# Mutations in a minibinder against a bacterial PPOX class probable F420-dependent enzyme

The target was a bacterial PPOX class probable F420-dependent enzyme.

Target sequence: MADFEMGTEQREAFLADLHVGVLAIERDGKGPLAVPIWYAYADGDVLISMAADSAKTTLLRRAGRATMTVQDERPPYRYVSVEGPVSIEAYDDVDAYDIEAVAKRYLGDEAGAQYAAANPSWEGTVIARITPERWLTVDYGAG

Starting binder: GKKKFSVEVKVVEDEDGDLYARARAKDLDDEYNDFIMGAKLEFDEDSGNLIAIVKIDFPGVYAKLRITVDEDGKISVEALNDDVEVTLN

In silico complex, binder last:
């Protein structure tokens, strides 16, 4: 059996690289919600900012768990899928989340700085934290 | 059909005194498509207004909005791409 599993440093480096992740959240009596989303990986956790009163936030509170999957778009394919419990925390309580750094990563320096400066709301923004419990990793390029 | 958003706008000032338009957009057809964006307000000498161009460029969502703050502080919003319709809330 070939072992294409990533080591800890490799999977963390892959999550830290620029990807649009797919957030998957269980729904009662339906297929899961699965949406592309911006994320940060910091201090061993997956962090996602969202409006405190958004439908995604409500669903996450109900489900209590989520999966984040990220992948390469071209061969040789790699992916990391991580699942775990979710906590919803006030933006101001999550020191590891840097809204400007995240926005710059996805939008570029100028647009990202403007995004961060325009969105300083502490009362309207929460951070969803996925604490990894299960990892699925593949690196077909390791051959 | 056009993609329809309900948009709430606030003007935000940073520590250097620069002004930004903060927009929260809710997709009227997809309750999970609810996001916040922003851009710097710049003085437009021709109109005398402050104008921000806010680009909604998230995975699966694309729109451009012009947010205008006139001399009286009145806010208006306009979709710049023809497949999007916005309502200021």
């Amino acid at each position: 059996m070939a072992d294409f599993e990533m080591g800890t440093e490799q999977r963390e480096a892959f999550l830290a690289d620029l990807h649009v992740g797919v957030l998957a959240i269980e729904r009662d009596g339906k297929g899961p919600l699965a949406v592309p989303i911006w994320y940060a990986y910091a201090d061993g956790d997956v962090l996602i900012s969202m409006a405190a009163d958004s439908a995604k936030t409500t669903l996450l509170r109900r489900a209590g768990r989520a999966t984040m999957t990220v992948q390469d778009e071209r061969p040789p394919y790699r992916y990391v899928s991580v699942e775990g419990p979710v906590s919803i925390e006030a933006y101001d309580d999550v020191d590891a989340y840097d809204i400007e750094a995240v926005a710059k990563r996805y939008l570029g320096d100028e647009a990202g700085a403007q995004y961060a400066a325009a969105n300083p709301s502490w009362e309207g923004t929460v951070i969803a934290r996925i604490t990894p419990e299960r990892w699925l990793t593949v690196d077909y390029g390791a051959g | 059909g056009k993609k329809k958003f309900s948009v709430e706008v606030k003007v935000v000032e940073d520590e250097d005194g620069d002004l930004y338009a903060r927009a929260r957009a809710k997709d009227l057809d997809d309750e999970y498509n609810d996001f916040i964006m922003g851009a710097k307000l710049e003085f437009d000498e021709d109109s005398g207004n402050l104008i921000a161009i806010v680009k909604i460029d998230f995975p699966g969502v694309y729109a451009k909005l012009r947010i205008t703050v006139d001399e009286d502080g009145k806010i208006s919003v306009e979709a710049l791409n023809d497949d999007v319709e916005v309502t200021l809330n």

All structures and binding effects described here were computed, and none was measured experimentally.

## Tyrosine 32 to glutamine and lysine 40 to glutamate

The starting binder served as the template, the best design so far. Its loop residue Tyr32 lay against target Leu33, Ala55, Lys56 and Leu59, with a backbone hydrogen bond to Lys56. Its Lys40 made a backbone hydrogen bond with target Gln114.

This variant was predicted to be a much weaker binder than the template. It could not be placed reliably, perhaps because glutamine covered the largely nonpolar patch poorly, although the charge reversal may also have contributed.

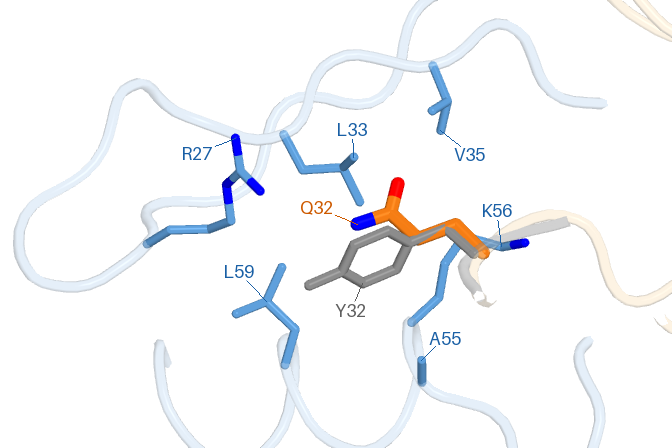
Tyrosine 32 (gray) to glutamine (orange), overlaid on the template's pose, with target Leu33, Ala55, Lys56 and Leu59 in blue. In every panel, a dashed line is a polar contact in that particular model; only those that persist from model to model count as bonds in the text.

## Glutamate 31 to lysine and tyrosine 32 to tryptophan

Binder Glu31 rested on target Ala55, beside the patch covered by Tyr32. Predicted binding fell sharply with these mutations. No dependable pose emerged. Tryptophan may have been too bulky, or the new lysine repelled by target Lys56.

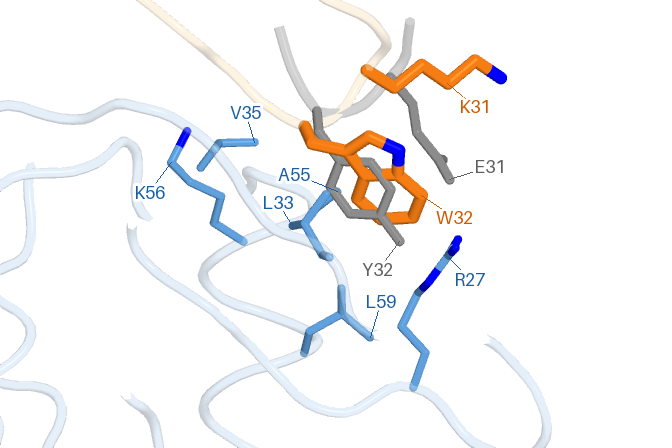
Glutamate 31 to lysine and tyrosine 32 to tryptophan, near target Leu33, Ala55, Lys56 and Leu59.

## Aspartate 34 to alanine and methionine 37 to tyrosine

In the binder's third strand, Asp34 grazed target Ser54 and Lys56, while Met37 leaned on target Tyr115. Following the mutations, the modelled complex showed severely impaired binding. Its geometry was uncertain, but a rigid ring may have fitted less readily than flexible methionine, and alanine removed a potentially favorable charge.

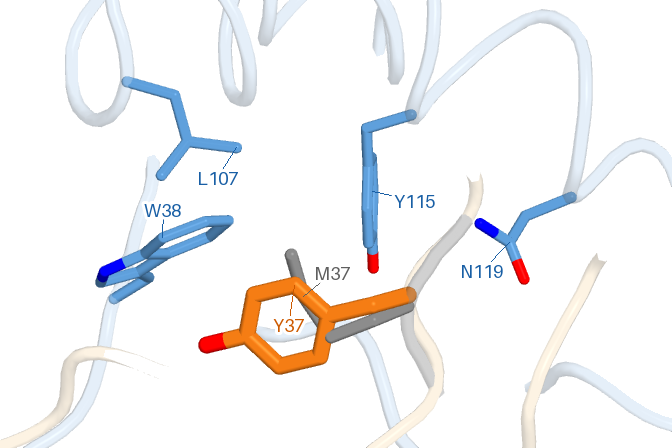
Methionine 37 to tyrosine, overlaid on the template's pose, near target Trp38, Leu107 and Tyr115.

## Valine 12 to tyrosine and arginine 24 to leucine

Binder Val12, in the first strand, touched target Pro120, and Arg24, in the second, formed a salt bridge with target Asp53. The variant was predicted to bind far more weakly than the template.

Tyr12 contacted target Ala118 and Pro120 and hydrogen-bonded to the backbone of Ala118 and Asn119, but Leu24 made no lasting contact. Binder Tyr32 reached target Arg27 and binder Asp34 paired with target Lys56, while binder Tyr20 and Arg22 lost target Gln114 and Ala118, respectively. The gains apparently did not offset these losses and the missing Asp53 salt bridge.

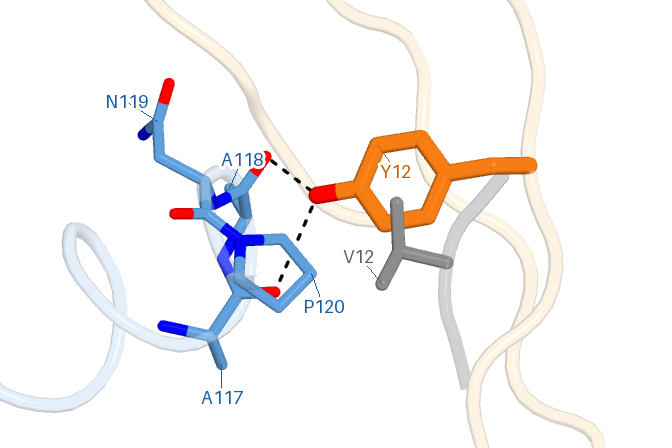
Valine 12 to tyrosine, beside target Ala118, Asn119 and Pro120.

## Arginine 22 to isoleucine and glutamate 31 to tryptophan

Binder Arg22 extended from the second strand across target Ala118 and Asn119, hydrogen-bonding to the latter, and Glu31 met target Ala55. Computed binding dropped steeply. The model gave no trustworthy placement. Isoleucine lacks arginine's reach and polar tip, and tryptophan may have crowded the loop.

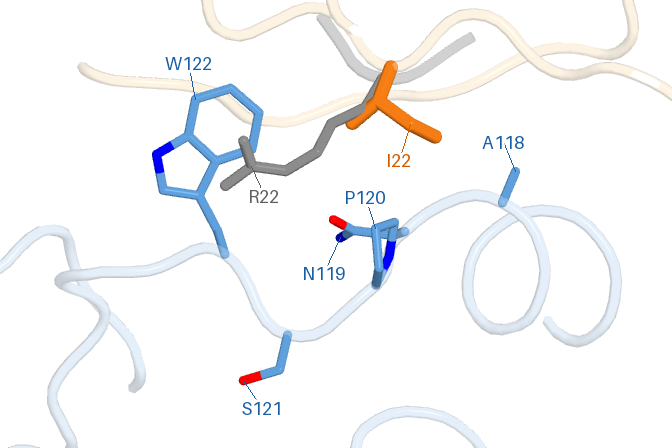
Arginine 22 to isoleucine, near target Ala118, Asn119, Pro120 and Trp122.

## Arginine 22 to tyrosine and proline 59 to tryptophan

Binder Arg22 bonded to target Asn119, while the loop residue Pro59 sat against target Val20, Pro36 and Trp38. After these mutations, the complex was predicted to show greatly impaired binding. The pose was unresolved. Large aromatics may have suited neither site, and removing proline could have loosened the loop.

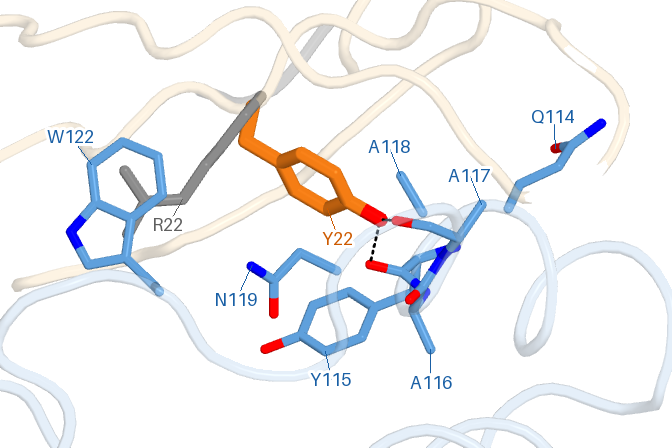
Arginine 22 to tyrosine, near target Tyr115, Ala118, Asn119 and Trp122.

## Arginine 22 to glutamate, tyrosine 32 to arginine and lysine 40 to arginine

In the template, binder Arg22 engaged target Asn119, Tyr32 the patch around target Leu59, and Lys40 target Gln114. This variant was a far weaker binder in the prediction. With no credible pose, the cause remained open, although Arg32 would bring positive charge near target Arg27 and Lys56.

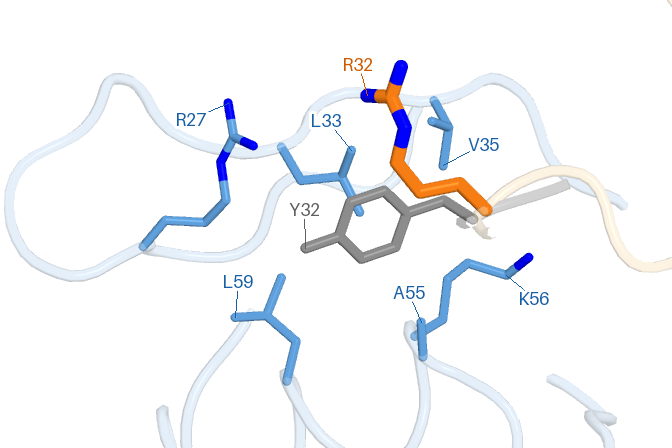
Tyrosine 32 to arginine, overlaid on the template's pose, near target Arg27, Leu33, Lys56 and Leu59.

## Alanine 21 to valine, glutamate 31 to arginine and phenylalanine 58 to leucine

Binder Ala21 only brushed target Ala118, Glu31 touched target Ala55, and the loop residue Phe58 met target Trp38 and Tyr115. Predicted binding went down substantially. The binder found no well-defined position. Losing an aromatic ring among aromatic neighbors was one plausible cause, and the charge reversal another.

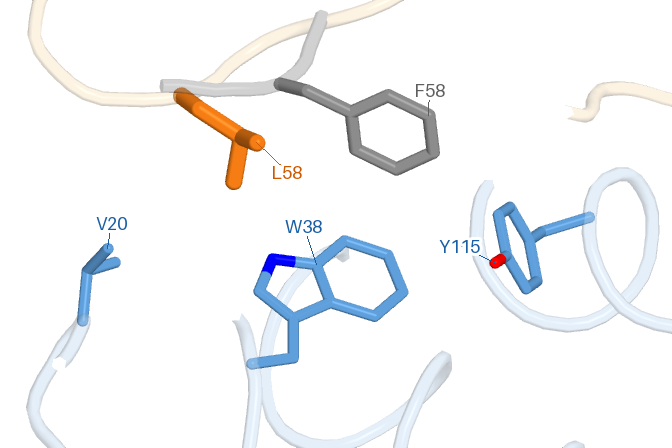
Phenylalanine 58 to leucine, near target Val20, Trp38 and Tyr115.

## Alanine 21 to methionine and glutamate 31 to valine

Binder Ala21, in the second strand, and Glu31 lay by target Ala118 and Ala55, respectively. Following the mutations, the complex showed much poorer computed binding. No reliable arrangement was found, and such modest original contacts did not explain the loss.

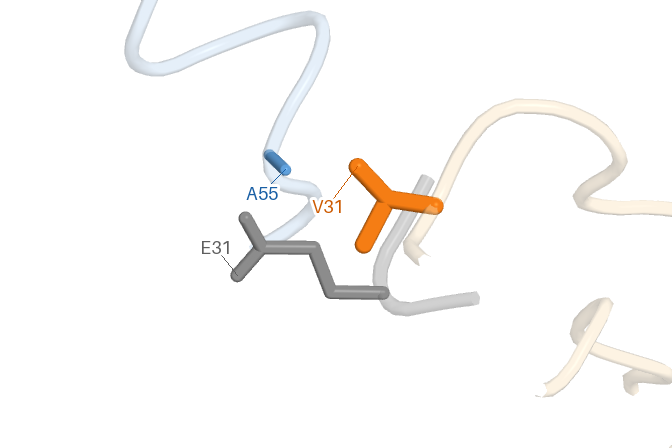
Glutamate 31 to valine, beside target Ala55.

## Arginine 22 to leucine and proline 59 to valine

Binder Arg22 contacted target Ala118 and Asn119, and Pro59 target Val20, Pro36 and Trp38. The variant was expected to bind far less strongly than the template.

Leu22 shifted to target Pro120 and Trp122, without the hydrogen bond. Val59 kept target Val20 and Pro36 but lost Trp38, and binder Tyr20 lost target Gln114. The new nonpolar contacts seemed a poor substitute for the original ones.

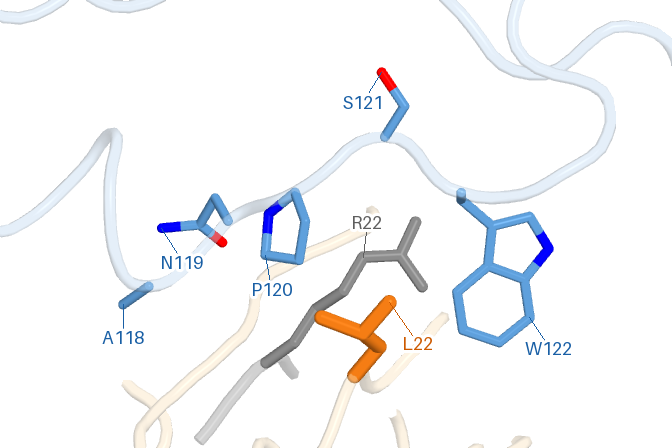
Arginine 22 to leucine, near target Asn119, Pro120 and Trp122.

## Tyrosine 32 to tryptophan and phenylalanine 58 to tyrosine

Binder Tyr32 covered the patch around target Leu59, and Phe58 adjoined target Trp38 and Tyr115. Modelled binding declined sharply. The placement was again uncertain. Both positions stayed aromatic, suggesting that size or polarity mattered at one or both.

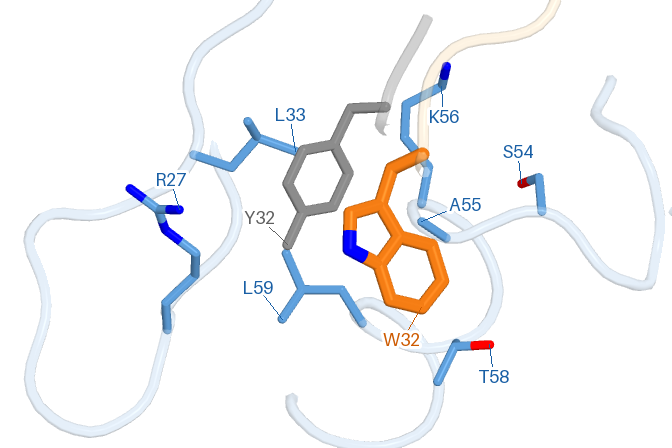
Tyrosine 32 to tryptophan, overlaid on the template's pose, near target Leu33, Ala55, Lys56 and Leu59.

## Lysine 3 to arginine, leucine 50 to tyrosine and asparagine 81 to glutamine

Binder Lys3 and Leu50, both in strands, and Asn81, in a loop, had no persistent contact with the target. Following these mutations, the complex showed improved predicted binding, and the variant became the template.

The new residues also stayed clear of the target, so contacts did not explain the gain. An effect on the binder's own fold was possible.

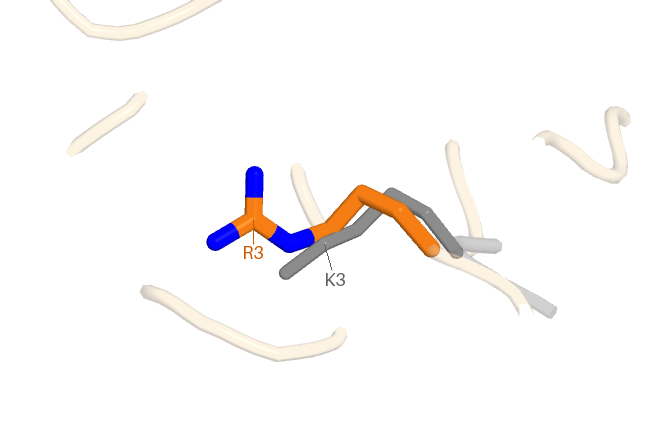
Lysine 3 to arginine, with no target residue close enough to be drawn.

## Glycine 38 to alanine and isoleucine 56 to histidine

Binder Gly38, in the third strand, skimmed target Gln114, Tyr115 and Ala118, whereas Ile56, in the fifth, had no steady partner on the target. This variant was predicted to be a stronger binder than the template, and replaced it.

Ala38 settled against target Tyr115, as did binder Ile36. Binder Phe58 gained target Val20 and Pro36, while binder Asp34 lost target Ser54. The added methyl group plausibly filled a small gap and steadied the strand, although His56, still without a target contact, may have helped indirectly.

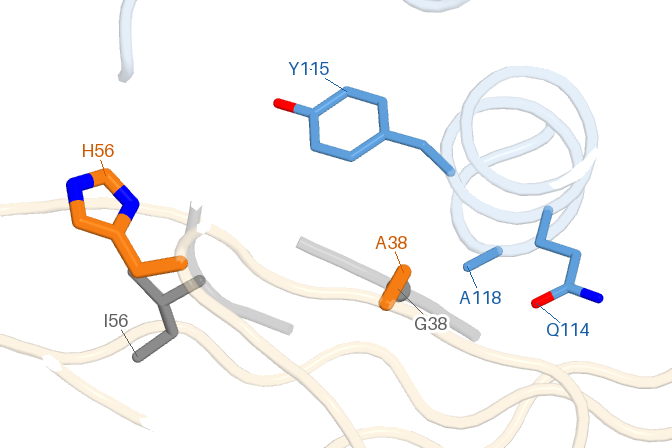
Glycine 38 to alanine and isoleucine 56 to histidine, shown with target Gln114, Tyr115 and Ala118.

## Glutamate 31 to leucine, aspartate 34 to tyrosine and alanine 38 to serine

Binder Glu31 touched target Ala55, Asp34 lay marginally against target Lys56, and Ala38 rested on target Tyr115. Predicted binding fell far below that of the template. No convincing pose remained. Removing acidic groups near target Lys56, or putting a hydroxyl against the Tyr115 ring, could have been responsible.

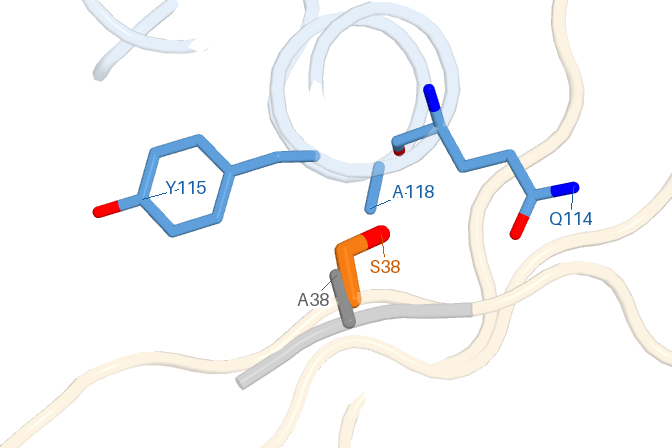
Alanine 38 to serine, overlaid on the template's pose, near target Gln114, Tyr115 and Ala118.

## Isoleucine 36 to valine, alanine 39 to serine and phenylalanine 58 to glutamate

Binder Ile36 contacted target Tyr115, Ala39 grazed target Gln114, and Phe58 nestled among target Val20, Pro36, Ile37 and Trp38. After the mutations, the modelled complex showed heavily impaired binding.

Val36 scarcely reached target Tyr115, and Ser39 remained marginal. Glu58 kept target Trp38 and hydrogen-bonded to Tyr115, but left Val20, Pro36 and Ile37. Binder Asp57 picked up target Leu107. The lost hydrophobic packing probably outweighed these additions.

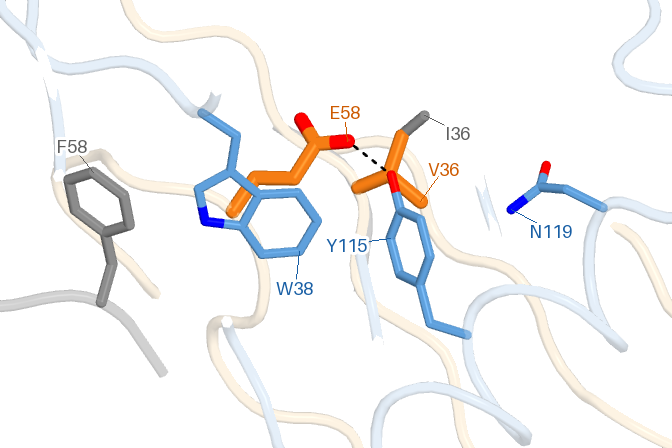
Phenylalanine 58 to glutamate and isoleucine 36 to valine, with the template overlaid on the new pose, near target Trp38, Tyr115 and Asn119.

## Isoleucine 51 to valine and arginine 66 to lysine

Binder Ile51 and Arg66, in the fifth and sixth strands, made no sustained target contact. The variant was essentially no different from the template in predicted binding, and was not carried forward. Neither new residue engaged the target, consistent with conservative changes outside the interface.

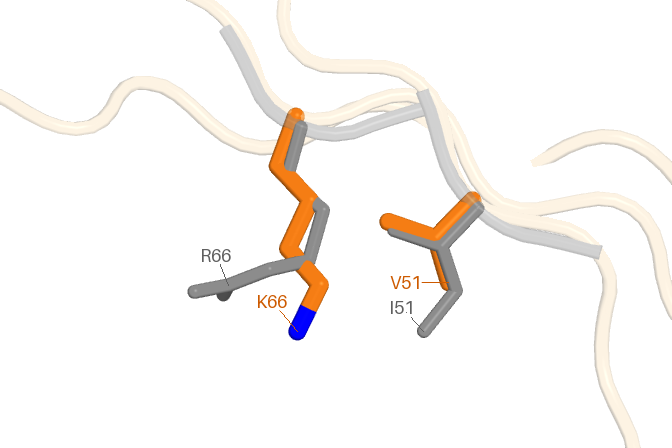
Isoleucine 51 to valine and arginine 66 to lysine, with no target residue near enough to be drawn.

## The final design and the target's preferences

The best design combined lysine 3 to arginine, glycine 38 to alanine, leucine 50 to tyrosine, isoleucine 56 to histidine and asparagine 81 to glutamine. It was predicted to bind far better than the starting binder, with a confidently modelled interface.

Final binder: GKRKFSVEVKVVEDEDGDLYARARAKDLDDEYNDFIMAAKLEFDEDSGNYIAIVKHDFPGVYAKLRITVDEDGKISVEALQDDVEVTLN

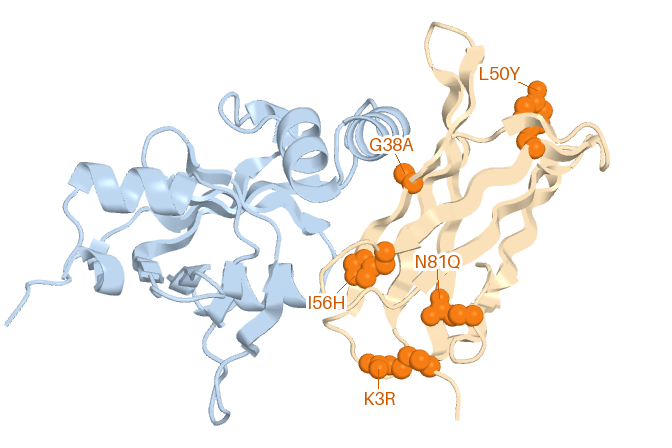
The final complex, with the target in pale blue, the binder in pale orange and side chains differing from the start as orange spheres.

Because mutations were always combined, individual preferences remain inferences. The predictions favored hydrophobic cover of two target patches: binder Tyr32 on Leu33, Ala55, Lys56 and Leu59, and binder Phe58, supported by Pro59, on Val20, Pro36, Ile37 and Trp38. Target Tyr115 suited nonpolar partners, isoleucine at binder position 36 and a small alanine at 38. Along target Gln114 to Pro120, the models retained binder Val12, Tyr20, the long Arg22 and Lys40 with its backbone hydrogen bond. They also favored keeping binder Arg24 opposite target Asp53, and binder Glu31 beside target Ala55.

The predictions argued against bulkier or charged replacements at binder positions 32 and 58, and against exchanging the charged residues at 22, 24 and 31 for hydrophobic or oppositely charged ones.